Side chains at the interface of a minibinder and ribose-5-phosphate isomerase B

How does a small protein hold on to a surface where oily and charged groups lie side by side? This site on ribose-5-phosphate isomerase B from Actinomycetota is formed by helices and nearby loops, with leucine, valine and alanine set among glutamate, aspartate and arginine. Covering hydrocarbon is generally favorable, but taking water away from a charge is costly unless a partner replaces it, and a binder here has to manage both.

The target sequence is: MRIAIAADHNGFALKSLLRSELSAAGHEVSDLGSHTAEEVDYPALCVEVCARVRDGRAERGIVLGGSGLGETIACNKLPGIRAGLCHDVWTAEISRGNNDSNVLVLPAKRLTDDQAREIVAGWLGTSFKGGKHARRVAQIAALEQGG

The starting design, a minibinder of 68 residues, is: NRLLKAYKQGLAKPREDLPAFKAKVEKYKADPGKEDEAEQEEFIVRFAEAMIRQLEIKVALYEKLAAQ

Folding the sequences together gives this model.
């Protein structure tokens, strides 16, 4: 899949691991930064990932932060983005299956490498269920239009 | 359908590569001191399987729509 990925300093090492393994598996991964482990502000990184998802250059976005709470807030202010903060495989499957999330947010300070890998595999491998969930996603989208 | 054709074409390389990734897992599992490499390759297999599953579901969906 075409994947855009970004992390602040808290997620830099985990981003590098996931980028390497996703690329080795045959995904087309765009690393939008940060490119060092030095402290950076996350909102600009969220905007870059979300722009790639919104315009179709990426099918999925992955954003890594410390808690991921700020990144989740920032991503979800952008029209057409449904960012899911996922702490485990169950939330990853719900985020995709029920919410049709197009951006995964990972709380790097709260995850081992293995937990993060499991979440990513579950999130990428789970399809949107449609049906009543499509109606609810449309209601969320209407909020973005002032409706 | 252009999307259906694209999804079917996208399955070819991951399906060709997956057996080699799985063989690499078994090679590393058989080698004492390669536990980290085995674990890494197991996740590479799972990431590839996730991509294949996603594409297969899209192919099935668009084949069903094309039959209407």
């Amino acid at each position: 899949m075409r994947i855009a990925i970004a992390a602040d300093h808290n997620g830099f090492a985990l981003k590098s691991l996931l980028r390497s393994e996703l690329s080795a598996a045959g995904h087309e991964v765009s690393d939008l930064g940060s490119h060092t482990a030095e402290e950076v502000d996350y909102p600009a990184l969220c905007v870059e990932v979300c722009a790639r998802v919104r315009d179709g250059r990426a099918e999925r976005g992955i954003v890594l932060g410390g808690s991921g709470l700020g990144e989740t807030i920032a991503c979800n202010k952008l029209p057409g983005i449904r960012a899911g903060l996922c702490h485990d495989v169950w939330t990853a499957e719900i985020s995709r299956g029920n919410n049709d999330s197009n951006v995964l947010v990972l709380p790097a300070k709260r995850l081992t490498d293995d937990q993060a890998r499991e979440i990513v595999a579950g999130w990428l491998g789970t399809s949107f269920k449609g049906g009543k969930h499509a109606r609810r996603v449309a209601q969320i989208a209407a909020l973005e239009q002032g409706g | 359908n252009r999307l259906l054709k694209a999804y079917k074409q996208g399955l070819a390389k991951p399906r060709e590569d997956l057996p080699a990734f799985k063989a690499k897992v078994e090679k590393y599992k058989a080698d004492p001191g390669k536990e980290d490499e085995a674990e890494q390759e197991e996740f590479i297999v799972r990431f590839a399987e996730a991509m294949i599953r996603q594409l297969e579901i899209k192919v099935a969906l668009y084949e069903k729509l094309a039959a209407q």

The binder meets the target mainly through its second helix. Each step mutates the incumbent, meaning the best design so far, and is judged against it. All structures and outcomes are computed rather than measured, with each mutation's effect inferred from a prediction of the interface.

Q: What does F43->D do to the starting design?

A: Predicted affinity decreases sharply. Binder F43, on the second helix, lies against target R117 and E118, whose side chains have hydrocarbon stems beneath their charged tips. The aspartate variant cannot be placed reliably, so the cause is an inference: a broad ring is lost and a negative charge arrives near E118.

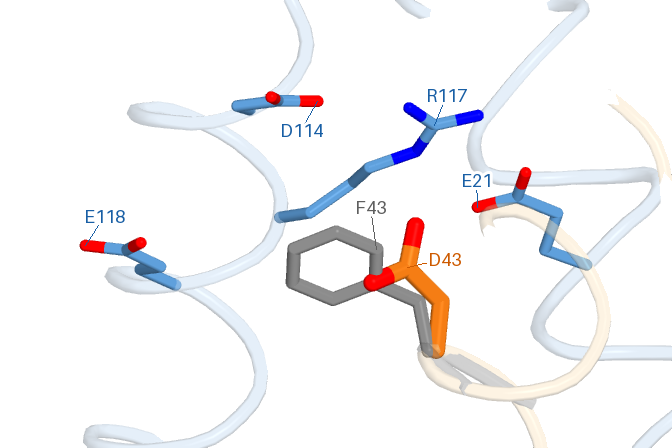
F43->D laid onto the incumbent's pose near target D114, R117 and E118, with the old side chain gray, the new one orange and target residues blue. Only one of the repeated predictions is pictured each time, with dashes for its possible hydrogen bonds; the text counts only contacts that most of the models share.

Q: How does the pair F43->A/F47->Q fare?

A: There is a large decrease in predicted affinity. Binder F47, a helical turn from F43, nestles among target E21, L22, R117, V120 and A121 and makes a backbone hydrogen bond to H27. With both rings gone, no dependable binding arrangement emerges. Lost nonpolar packing is the likely cause, though this step cannot divide the blame.

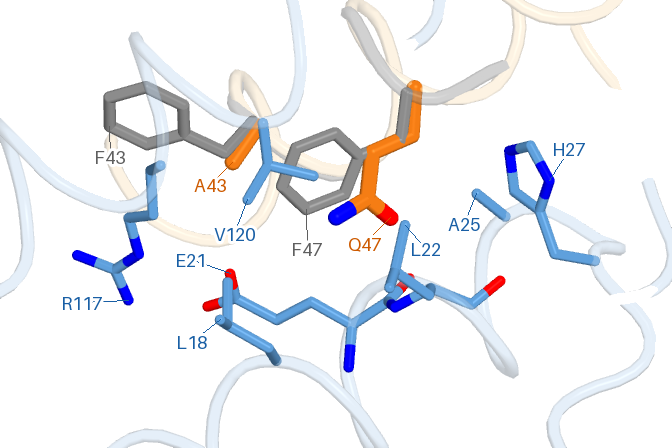
F43->A/F47->Q overlaid on the incumbent's pose, with target E21, L22, H27, R117 and V120.

Q: What about F47->N alone?

A: Predicted affinity decreases steeply, even with binder F43 present, and the variant's position on the target is uncertain. Asparagine's short, polar amide probably cannot cover target L22 and V120 as the ring does.

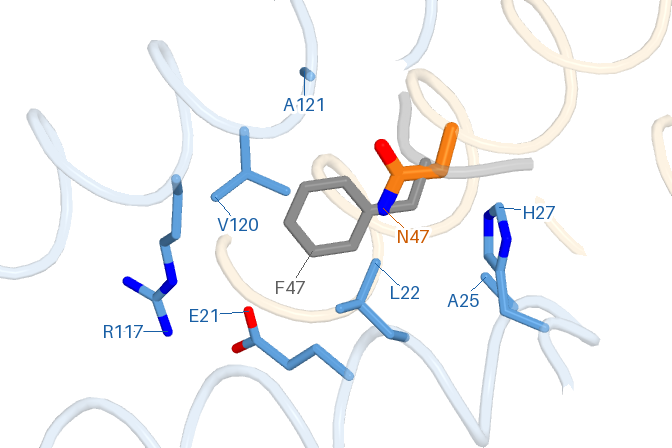
F47->N set onto the incumbent's pose, among target L22, H27, V120 and A121.

Q: Suppose the mutation is I44->S. What follows?

A: A large decrease in predicted affinity follows. Binder I44, also on the second helix, rests on target E21, A24 and A25, whereas the serine variant has no trustworthy placement. Alanines offer a low, nonpolar surface, and serine is presumably too small and polar to cover it.

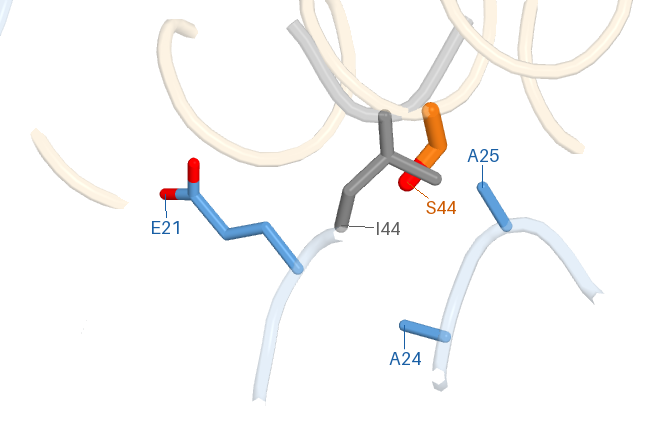
I44->S superimposed on the incumbent's pose beside target E21, A24 and A25.

Q: Where does E39->G/F47->W lead?

A: Predicted affinity decreases greatly, and the modelled complex is too uncertain to read. Binder E39 sits near target D114, so removing its charge might relieve repulsion, but glycine also tends to destabilize a helix. Tryptophan remains aromatic yet may be too bulky for the space that binder F47 fills. Either mutation, or both, could be responsible.

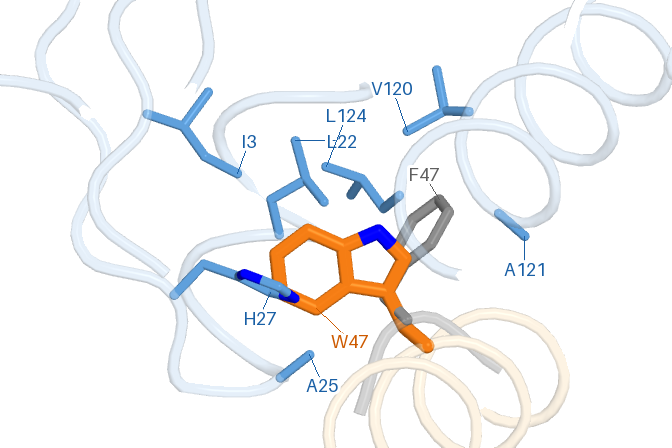
The F47->W mutation laid onto the incumbent's pose, with target L22, H27, V120 and L124.

Q: How does F47->H compare with the incumbent?

A: It brings a steep decrease in predicted affinity, with no convincing fit to the target. Histidine keeps a flat ring, but a smaller one whose nitrogens need hydrogen-bond partners. Target L22, V120 and A121, which the phenylalanine touches, have no side-chain groups to offer them, and that may explain the loss.

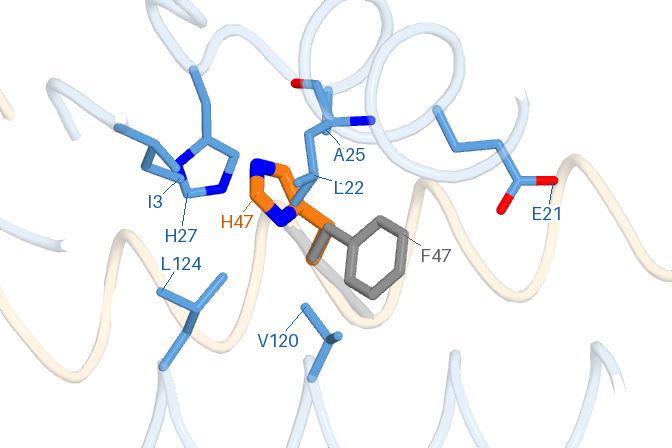
F47->H overlaid on the incumbent's pose near target L22, A25, H27 and V120.

Q: What happens with F47->M?

A: Predicted affinity decreases by a wide margin. Methionine is nonpolar, yet this variant also lacks a reliable bound position. Oiliness alone seems insufficient, perhaps because a flexible chain cannot reproduce the flat, rigid face that phenylalanine presents to target L22 and V120.

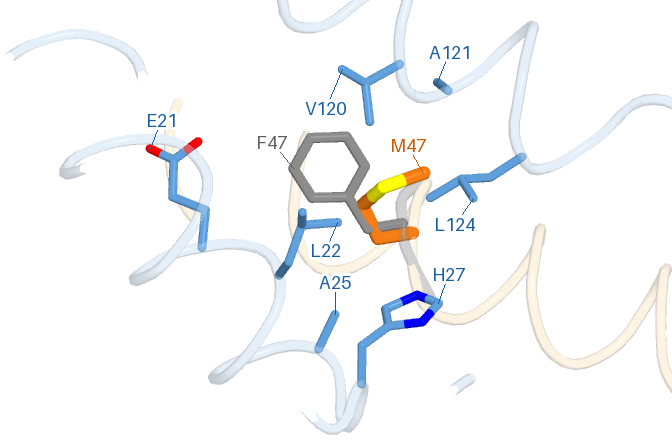
F47->M with target L22, H27, V120 and A121.

Q: What is the effect of R46->L?

A: Predicted affinity increases greatly, and this variant replaces the starting design as the incumbent. Binder R46, on the second helix, leans on target A121, while the leucine only grazes it, so the contacts do not explain the gain. Possibly a compact, uncharged side chain is easier to accommodate here than a long, charged one that needs water around it.

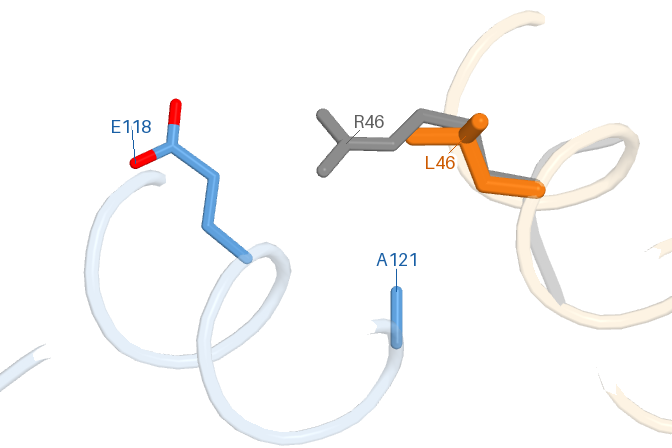
R46->L beside target E118 and A121.

Q: With L46 carried forward, what does F47->Y do?

A: The result is a large decrease in predicted affinity, and the binder can no longer be placed with confidence. Tyrosine adds only a hydroxyl to the ring that sits against target L22, V120 and A121. The pocket plausibly lacks either the room or a suitable partner for it.

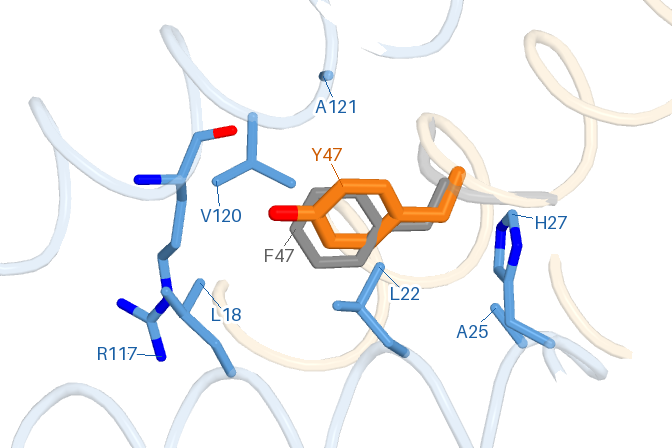
F47->Y set onto the incumbent's pose, among target L18, L22, V120 and A121.

Q: And the combination F21->L/F47->N?

A: Predicted affinity decreases heavily, leaving no dependable picture of the new contacts. Binder F21 reaches from the first helix to target A25, and leucine might cover that spot less well. However, F47->N was very damaging by itself in the starting design, so this step says little about binder position 21.

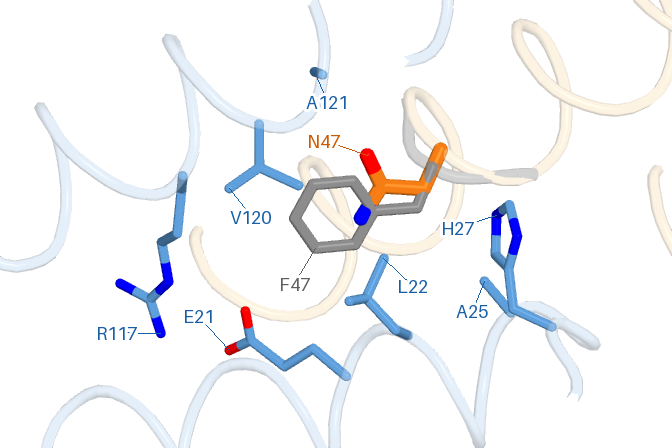
The F47->N mutation superimposed on the incumbent's pose, with target L22, H27, V120 and A121.

Q: How does M51->L turn out?

A: Predicted affinity increases, and L51 joins L46 in the incumbent. Going into this step, binder M51 on the second helix touches target loop residues G26 and H27. Leucine keeps both and also meets target M1. Its branched, less flexible side chain may fit these loops more snugly, although methionine also reached M1 in the starting design, so that contact may not be the whole explanation.

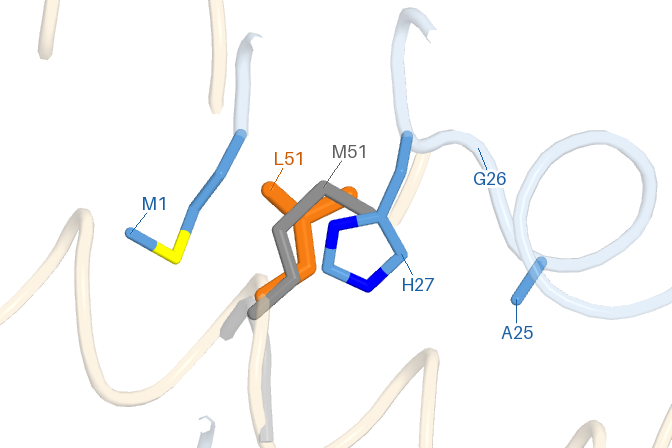
M51->L against target M1, A25, G26 and H27.

Q: At the same position, what comes of L51->K?

A: A sharp decrease in predicted affinity comes of it. Lysine stays against target H27 and forms a hydrogen bond to the backbone of G26, but gives up leucine's packing against M1 and G26. The new bond probably cannot repay the lost packing and the cost of partly shielding a charge from water. L51 stays.

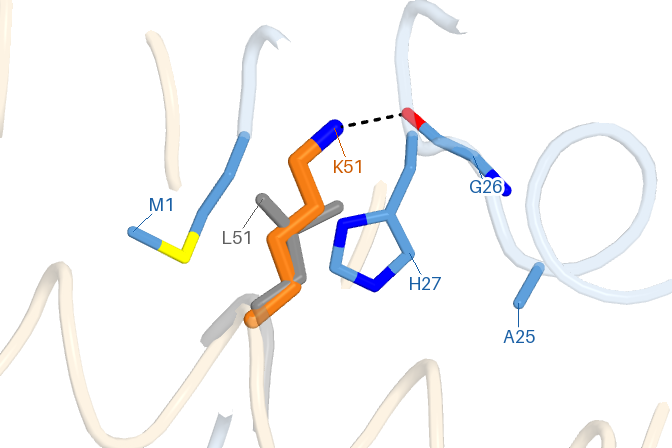
L51->K with target M1, A25, G26 and H27.

Q: What do Q40->S/Q54->D do together?

A: They increase predicted affinity, and both enter the incumbent. These binder positions lie toward opposite ends of the second helix's contact face. Serine keeps the hydrogen bond that Q40 makes to target E21, without glutamine's packing there. Aspartate, like Q54, touches target M1, but it also brings a negative charge near target E59. The contacts do not account for the gain, and neither mutation can be credited separately.

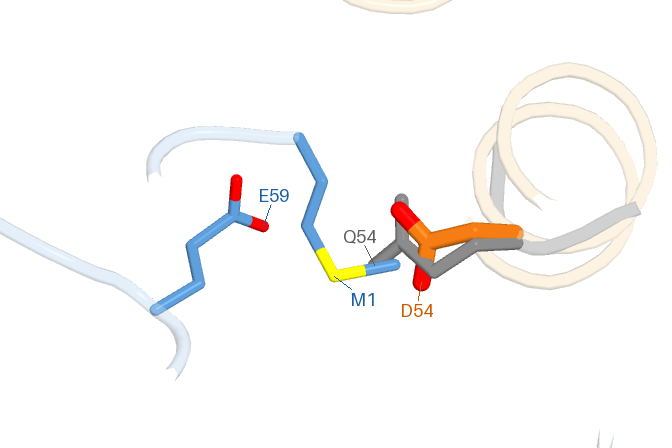
The Q54->D mutation near target M1 and E59.

Q: What does S40->T change?

A: Predicted affinity decreases. Threonine rests against target E21 but loses serine's hydrogen bond to it, and elsewhere binder A48 loses touch with target A25. The added methyl group may turn the hydroxyl away and nudge the helix. S40 is kept.

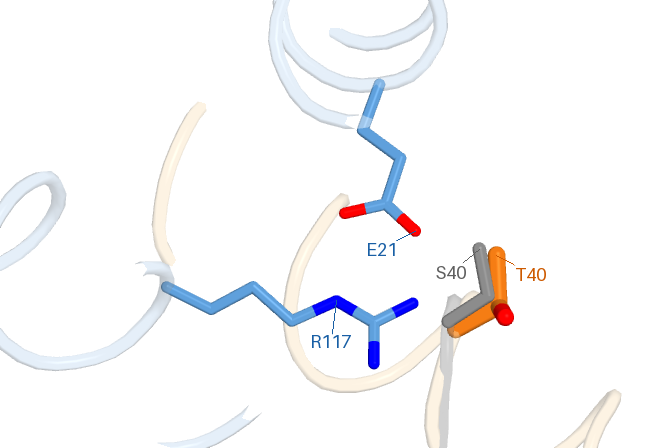
S40->T beside target E21 and R117.

Q: How does F47->W fare on its own in this incumbent?

A: The decrease in predicted affinity is large. Binder F47 here contacts target E21, L22, V120 and A121, while the tryptophan variant settles into no credible arrangement. With no accompanying glycine, the loss belongs to tryptophan, whose double ring is probably too large or unsuitably shaped for the pocket.

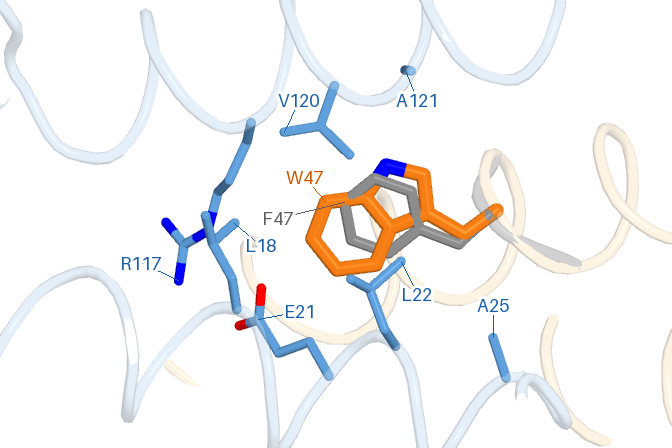
F47->W among target L18, E21, L22, V120 and A121.

Q: What is the outcome of D54->I?

A: Predicted affinity decreases, so D54 remains. Isoleucine keeps the contact with target M1, adds one with L124 and removes the like charge near E59. All of that looks favorable, so the contacts leave the result unexplained. Perhaps this position near the rim is exposed enough to prefer a polar side chain.

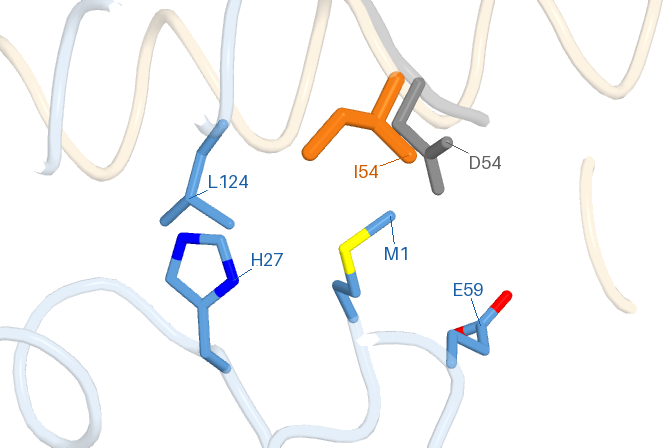
D54->I with target M1, H27, E59 and L124.

Q: What does L46->I bring?

A: Predicted affinity is essentially unchanged, and the incumbent keeps L46. Leucine now rests on target A121, while isoleucine only brushes it. Since the two perform alike and arginine did far worse than leucine, being compact and uncharged may matter more here than exact shape.

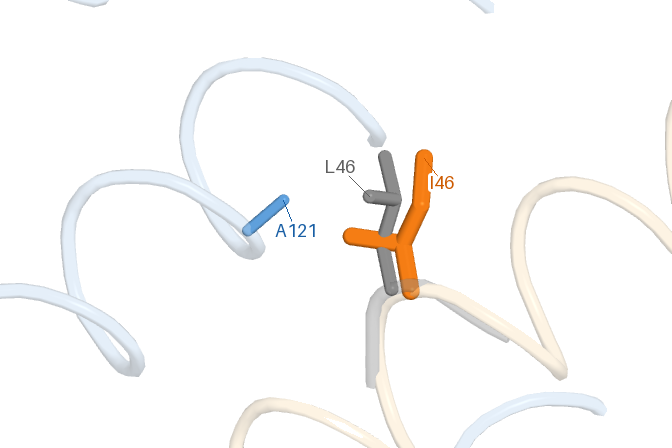
L46->I next to target A121.

The best design of the series carries Q40->S/R46->L/M51->L/Q54->D. Its predicted affinity is far higher than that of the start, and its interface is modelled with confidence.

Its sequence is: NRLLKAYKQGLAKPREDLPAFKAKVEKYKADPGKEDEAESEEFIVLFAEALIRDLEIKVALYEKLAAQ

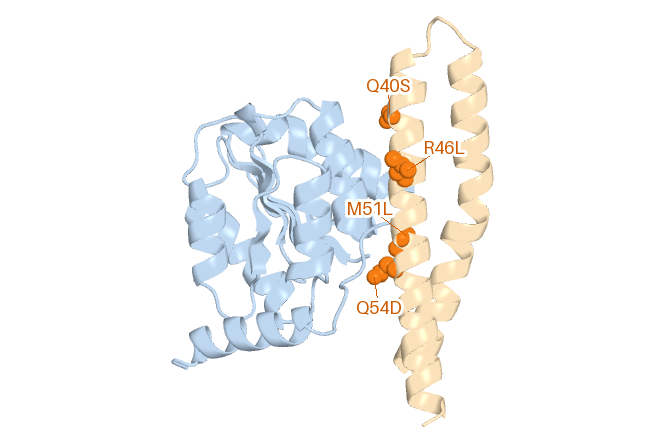
The whole final complex, with the target pale blue, the binder pale orange and the side chains that differ from the start as orange spheres.

What, then, does this target want from a binder? The predictions favor a helix with a nonpolar face centered on phenylalanine at binder position 47, against target L22, V120 and A121. Every variant that replaces it fares far worse, whether the substitute is polar, flexible or another aromatic. Beside it, they favor binder F43 across target R117 and E118, and binder I44 over target A24 and A25; aspartate at the former or serine at the latter is very costly. Binder position 46 does well with leucine or isoleucine rather than arginine, and position 51 does better with leucine than methionine, and poorly with lysine.

Toward the ends of that face, the predictions favor small polar residues: binder S40, hydrogen-bonded to target E21, together with binder D54 beside target M1, in preference to threonine and isoleucine respectively. Binder F21 and A48 on target A25, binder A50 on target L124, and a salt bridge from binder K58 to target E59 round out the modelled interface, though none is tested alone. What the predictions most discourage is reshaping the central ring or putting polar and charged groups into the nonpolar patch around it.